Student: The target is a bacterial protein with a PTS EIIA type-2 domain. Where on it does the minibinder sit?

Target sequence: MKINDLLLKDAMIMDLQATDKKGAIDEMVAKLYEVGRISDIAVYKEGILAREAQTSTGLGDGIAMPHAKNQAVNEATVLFAKSKTGVDYEALDGQPTYLFFMIAAPEGANDTHLQALAALSRLLIDPEFVEKLKKAPTADAVQQLFAEAEVTKKRTDRCHNYRVSE

Starting binder: DKDEKKIKLIIKILENMADLKEKMIKIFKRKGKMNEKEIKKLEKKLIKLFLIFIQELIDILNQ

Here is the predicted structure of the unmutated complex.
């Protein structure tokens, strides 16, 4: 799975205004509703809050990955949000959060949901990639970073042509 | 059936956690030398990502 297939450019928030966890969730959920990816703000927000209550998705290193599978989700989506000033997102390292990846998946879309979590985790563990995201000034720059990172795994492109029939 | 589907999801979670560990090993090799503070920060982030996958496993087992 490529994260760019789920990243909705029109849903990217390049200057998140909220300063606390509740406000950040409200702003991101409202954006998903605005762009038609969720059908009900309250229902989807309840799913996010229930998941956050289990274990915080504030990873530390300025990153959070709020996520929920929910009946209010119309289509699987990854929302990217960036805060210039930082959000008190109750991260386990006690530091502000600057980068958010909200993962919305339809009810029962377990494989898609898991694949998105896995693909993001492999990229966000890398501090060099995280620093590039922190410096990206536009939605287009964010999309380009994911495109470049996800192509690097395909260094054997010529070998893939030989396997089309398999 | 539903038991077979559960087992396949469990296996996928375990595979994703192993891939994440291998990614961390590659990061250590690429950097040459990371100081102890950087290493601990990376370890804490890995633990938090594992907790996300463990929660997904718990949710599957409770279905």

Tutor: Its two helices lie across a site made of target helices, loops and a little strand, where hydrophobic side chains mix with polar and charged ones. The complexes are computer models, and every outcome is a prediction drawn from them rather than a measurement. Each trial edits the incumbent, the best binder so far, and is compared with it.

Student: What does E56→R do, in the second helix?

Tutor: It is predicted to be highly damaging. Binder E56 hydrogen-bonds to target H113 and rests against target L117, but with arginine the model cannot place the binder reliably. Arginine is longer, oppositely charged and a hydrogen-bond donor, so it probably cannot take over glutamate's role.

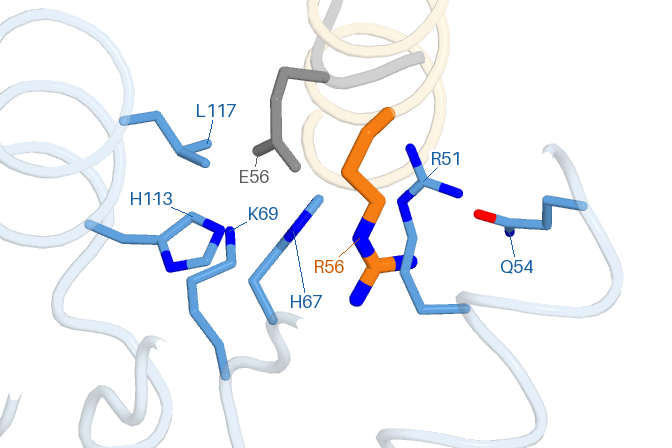
E56→R overlaid on the earlier pose, with the old side chain gray, the new one orange, and target residues including H113 and L117 blue. Each close-up shows one of several predicted models, with close polar atoms joined by dashes; the description keeps to bonds found in a majority of the models.

Student: What about I52→N/Q63→S?

Tutor: That pair comes out far behind in the prediction, with no dependable binding arrangement. Binder I52 packs against target H67 and L117, while the binder's terminal Q63 only grazes target K69 and N110. Making a hydrophobic contact polar is the likelier cause, though the trial does not separate the edits.

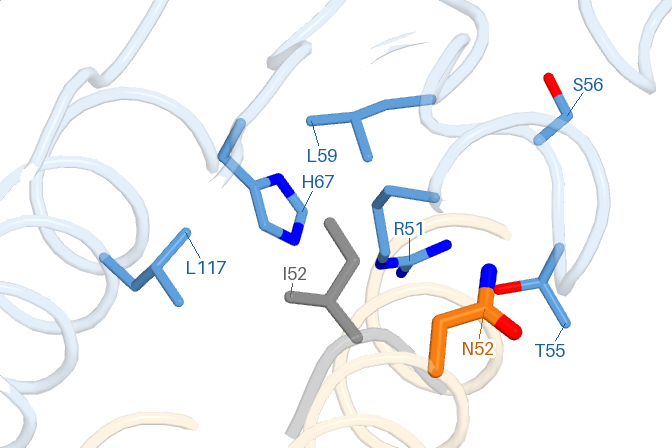
I52→N overlaid on the earlier pose, near target H67 and L117.

Student: And I27→F, in the first helix?

Tutor: The modelled interaction gets much weaker. Binder I27 fits against target I125, D126 and P127, and the variant has no convincing placement. Both side chains are hydrophobic, so the trouble may be the size and shape of the ring.

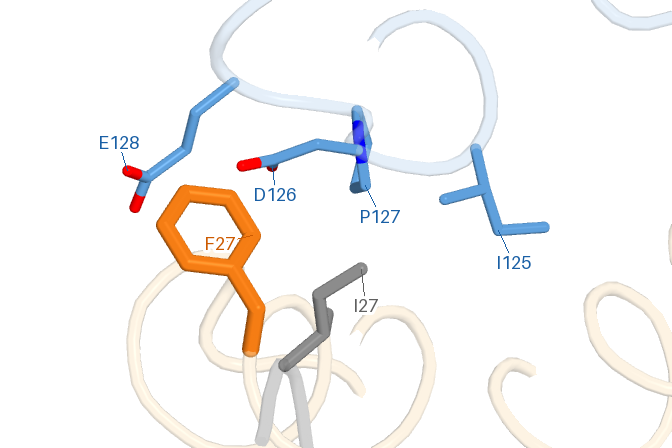
I27→F overlaid on the earlier pose, beside target I125, D126 and P127.

Student: How does E56→K fare?

Tutor: It is predicted to destabilize the complex severely, leaving the binder's position uncertain. Like arginine, lysine replaces the carboxylate that bonds to target H113 with a positive charge. Together, the two results suggest that this spot prefers an acid or tolerates cations poorly.

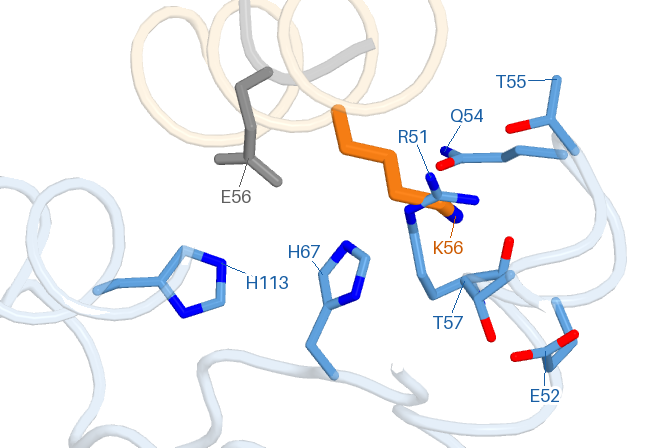
E56→K overlaid on the earlier pose, near target R51, H67 and H113.

Student: What happens with L20→D?

Tutor: This edit is predicted to be strongly deleterious. Binder L20, in the first helix, lies against target S121, R122 and I125, and no trustworthy pose emerges with aspartate. Even with an arginine nearby, a short, charged side chain presumably cannot replace leucine's packing.

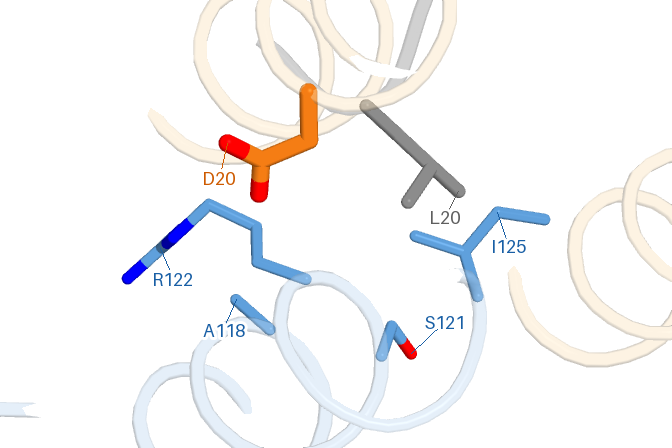
L20→D overlaid on the earlier pose, facing target S121, R122 and I125.

Student: And K23→R?

Tutor: It is predicted to be beneficial, and the variant becomes the incumbent. Binder K23 touches target I125 and forms a salt bridge with target D126. Arginine instead lies against target R122 and hydrogen-bonds to its backbone. The charge is unchanged, so the gain may come from the reach and extra donors of the guanidinium group.

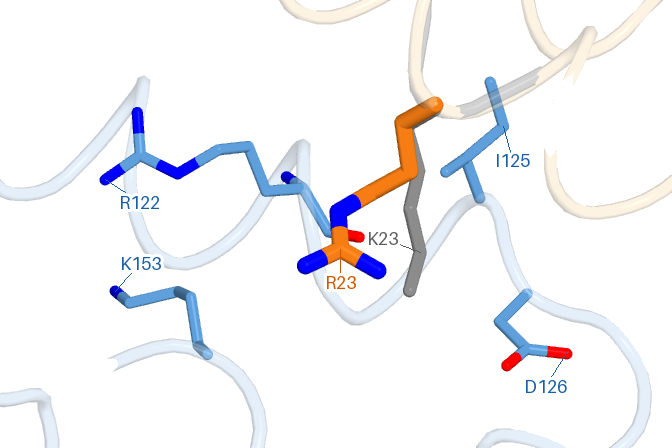
K23→R with target R122, I125, D126 and K153.

Student: What does K41→R/K48→V do, in the second helix?

Tutor: The modelled interaction gets stronger, so both edits carry forward. Binder K41 only brushes target D61, whereas arginine packs against it. In the incumbent, K48 touches target L59, and valine contacts both L59 and L92, plausibly a better match for two leucines. Binder R23 loses its backbone bond and binder L46 its contact with target I125. This trial alone cannot divide the credit.

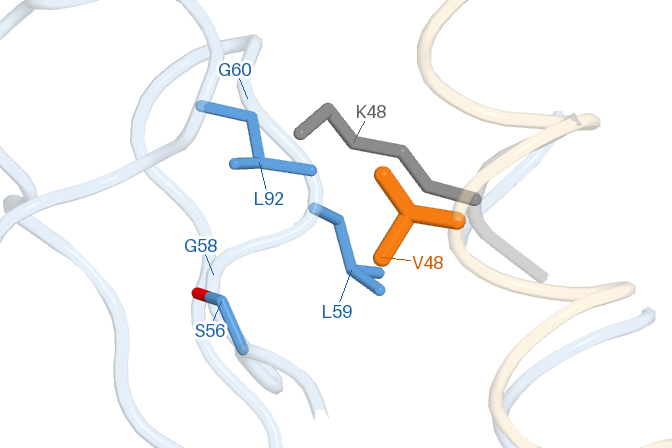
K48→V with target L59 and L92.

Student: How about I13→A/L20→Q?

Tutor: Together they are predicted to be very damaging. Binder position 13 still touches target L114 as alanine. Binder L20 contacts target S121 and I125 in this incumbent, but glutamine keeps only S121. New contacts elsewhere, including a salt bridge from binder E56 to target K69, do not compensate. Reduced hydrophobic packing from either edit could be responsible.

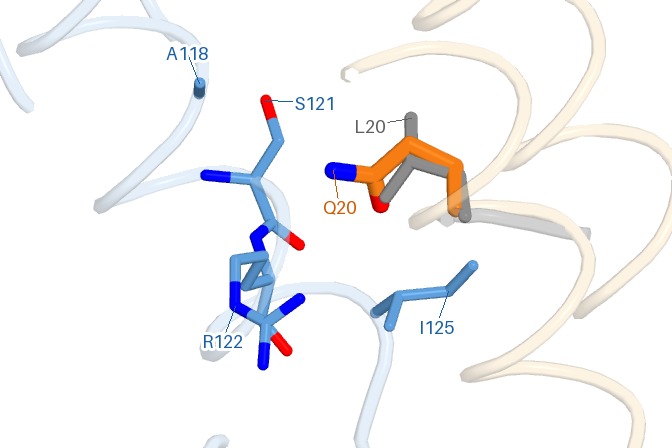
L20→Q with target S121, R122 and I125.

Student: What is the result of L49→S?

Tutor: It comes out far behind in the prediction. Binder L49 reaches from the second helix to target L59, S121 and I125, and with serine the model finds no reliable fit. A small polar group probably leaves the space between those hydrophobic target residues unfilled.

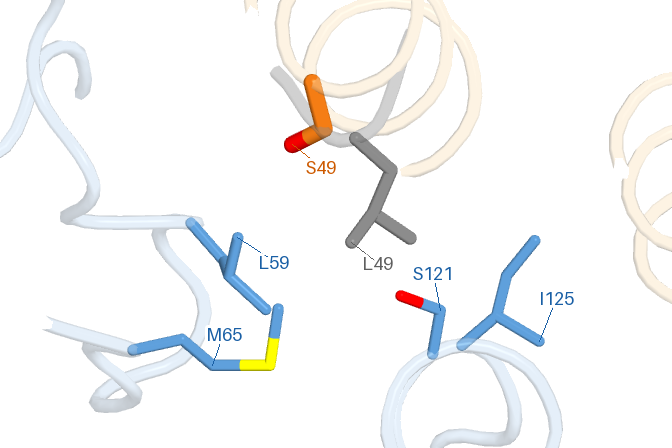
L49→S overlaid on the earlier pose, among target L59, M65, S121 and I125.

Student: And N16→I, in the first helix?

Tutor: That edit is predicted to stabilize the complex and joins the incumbent. Both side chains rest on target A118, whose methyl group likely suits isoleucine better than a polar amide. Nearby contacts shift too: binder L20 replaces binder D19 in packing against target R122 and loses touch with target I125.

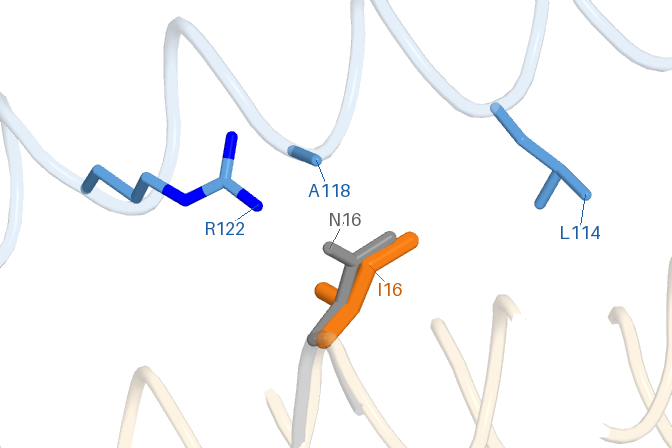
N16→I with target L114, A118 and R122.

Student: What if R41→K restores the original lysine?

Tutor: The reversal is predicted to be neutral, so the incumbent keeps R41. Either positive side chain lies against target D61. This suggests that the earlier paired gain owes more to K48→V.

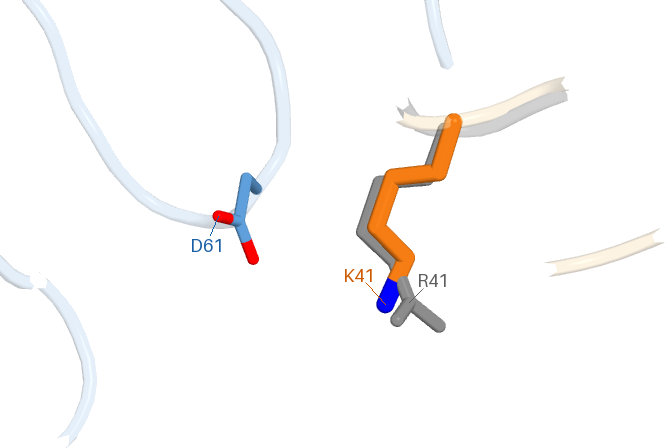
R41→K beside target D61.

Student: What about L9→Q?

Tutor: It is predicted to be tolerated, with no gain, and L9 stays. Leucine, early in the first helix, packs against target N110, which glutamine hardly reaches. Elsewhere, binder K44 picks up target L92 and D93, and binder R23 regains its backbone bond. The leucine contact may be minor, or these gains may offset its loss.

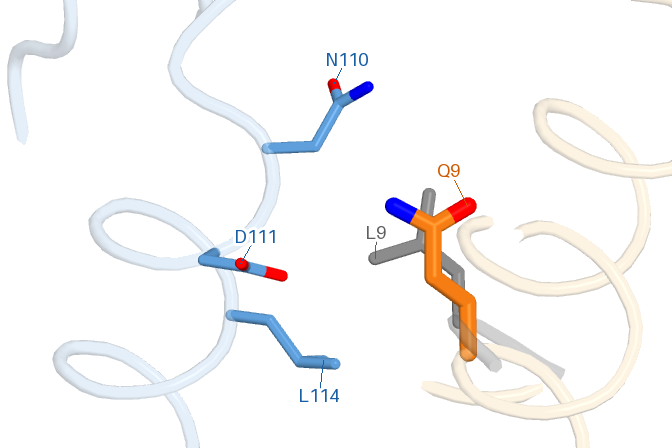
L9→Q with target N110, D111 and L114.

Student: How does I27→T/K45→M do?

Tutor: The modelled interaction gets weaker. Threonine loses binder I27's hold on target I125, D126 and P127. Binder K45 forms a salt bridge with target D61 and hydrogen-bonds to the backbone of target L124 and I125, while methionine, lacking the charged amine, retains only packing on I125. The salt bridge from binder R30 to target E128 also disappears. Either edit, or both, could explain the decline.

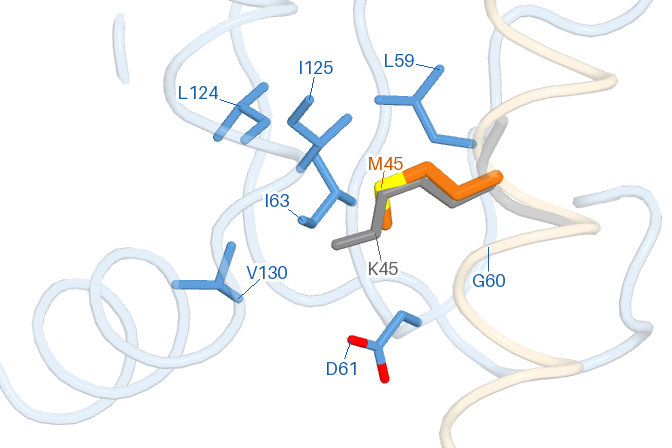
K45→M with target D61, L124 and I125.

Student: And L20→V?

Tutor: It is predicted to be deleterious, though not drastically. Binder L20 now packs against target S121 and R122, whereas valine scarcely reaches S121, and binder D19 picks up contact with R122. Valine is hydrophobic but shorter, so this position seems to need leucine's reach as well as its nonpolar character.

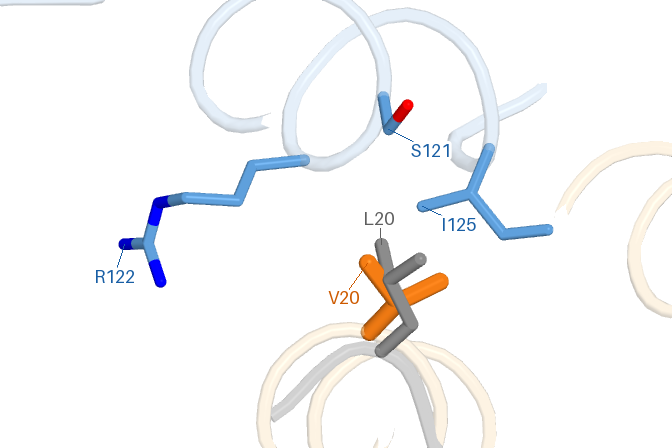
L20→V with target S121, R122 and I125.

Student: What does K12→M change?

Tutor: It comes out level in the prediction and is not kept. Binder K12's salt bridge with target D111 gives way to methionine packing on target L114, and binder K45 loses its bond to the backbone of target I125. The hydrophobic contact may roughly repay the polar losses.

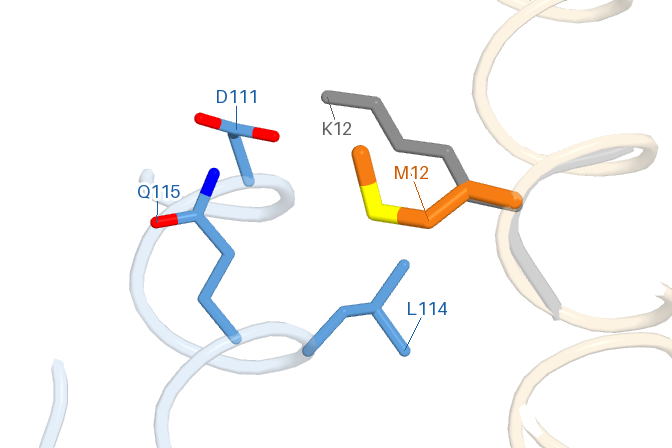
K12→M with target D111, L114 and Q115.

Student: How about L9→I/I52→K?

Tutor: The pair is predicted to destabilize the complex greatly, and no credible pose remains. In the incumbent, L9 touches target N110, and I52 nestles against target T57, H67 and L117. Since position 9 tolerates glutamine, a charge at 52 is the likelier cause, although neither edit is isolated.

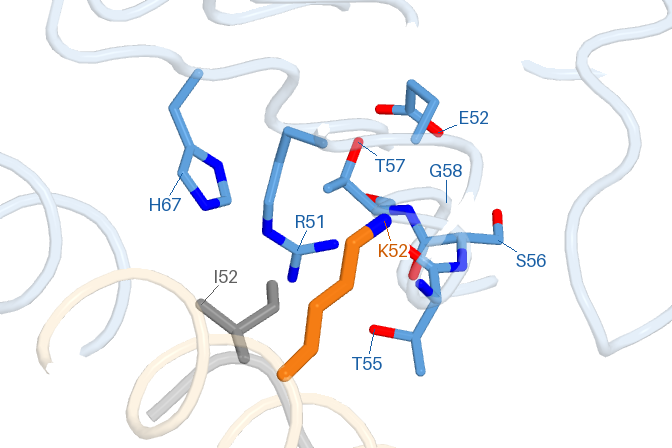
I52→K overlaid on the earlier pose, near target R51, T57 and H67.

Student: And Q55→T, in the second helix?

Tutor: The modelled interaction stays about the same, so Q55 remains. Glutamine contacts target R51 and Q54, while the shorter threonine keeps only R51. The contact with target Q54 appears dispensable.

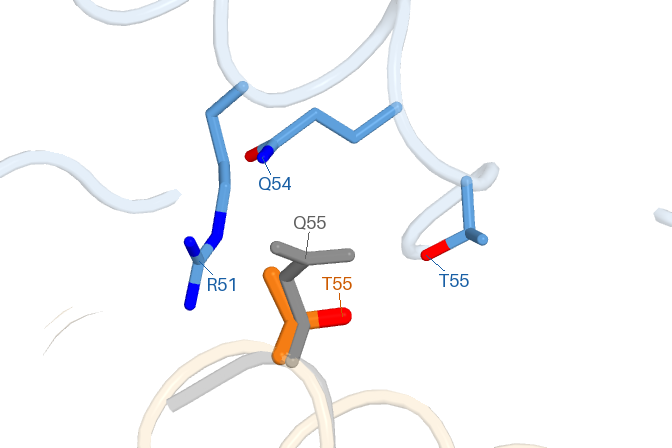
Q55→T with target R51, Q54 and T55.

Student: What happens with D59→S?

Tutor: It is predicted to be neutral, and the incumbent stands. Binder D59, late in the second helix, only skims target Q54, and serine makes no lasting contact. There is probably little to lose here.

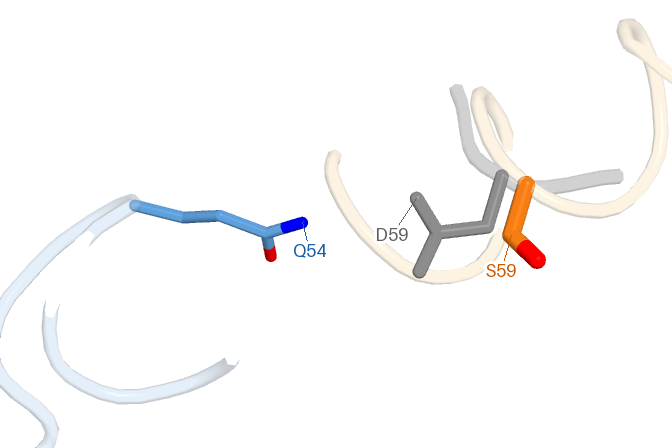
D59→S near target Q54.

Student: Which design is best overall?

Tutor: The one carrying N16→I/K23→R/K41→R/K48→V, which comes out far ahead of the start in the prediction and has a confidently modelled interface.

Its sequence is: DKDEKKIKLIIKILEIMADLKERMIKIFKRKGKMNEKEIKRLEKKLIVLFLIFIQELIDILNQ

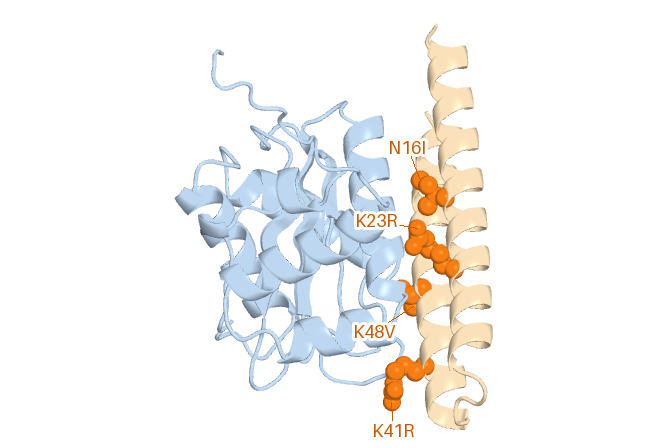
The final complex, with the target pale blue, the binder pale orange, and side chains that differ from the start as orange spheres.

Student: So what does this target want from a binder?

Tutor: The predictions favor a closely fitted hydrophobic center: binder L20 against target S121 and R122, binder L49 between target L59 and I125, and binder I27 against target I125 through P127. Binder I52 on target H67 and L117 probably belongs here too, though the evidence comes from paired edits. Nonpolar side chains are also favored at binder 16, facing target A118, and apparently at binder 48, facing target L59.

Around that center, they favor binder E56 bonding to target H113, arginine at binder 23 and, less certainly, binder K45 linking target D61 to the target backbone. Binder positions 9, 12, 41, 55 and 59 each tolerate the single replacement tried. The edits to avoid, by these predictions, are a positive charge at binder 56, a bulky ring at 27, a shorter or polar side chain at 20, and polar replacements at 49 and probably 52.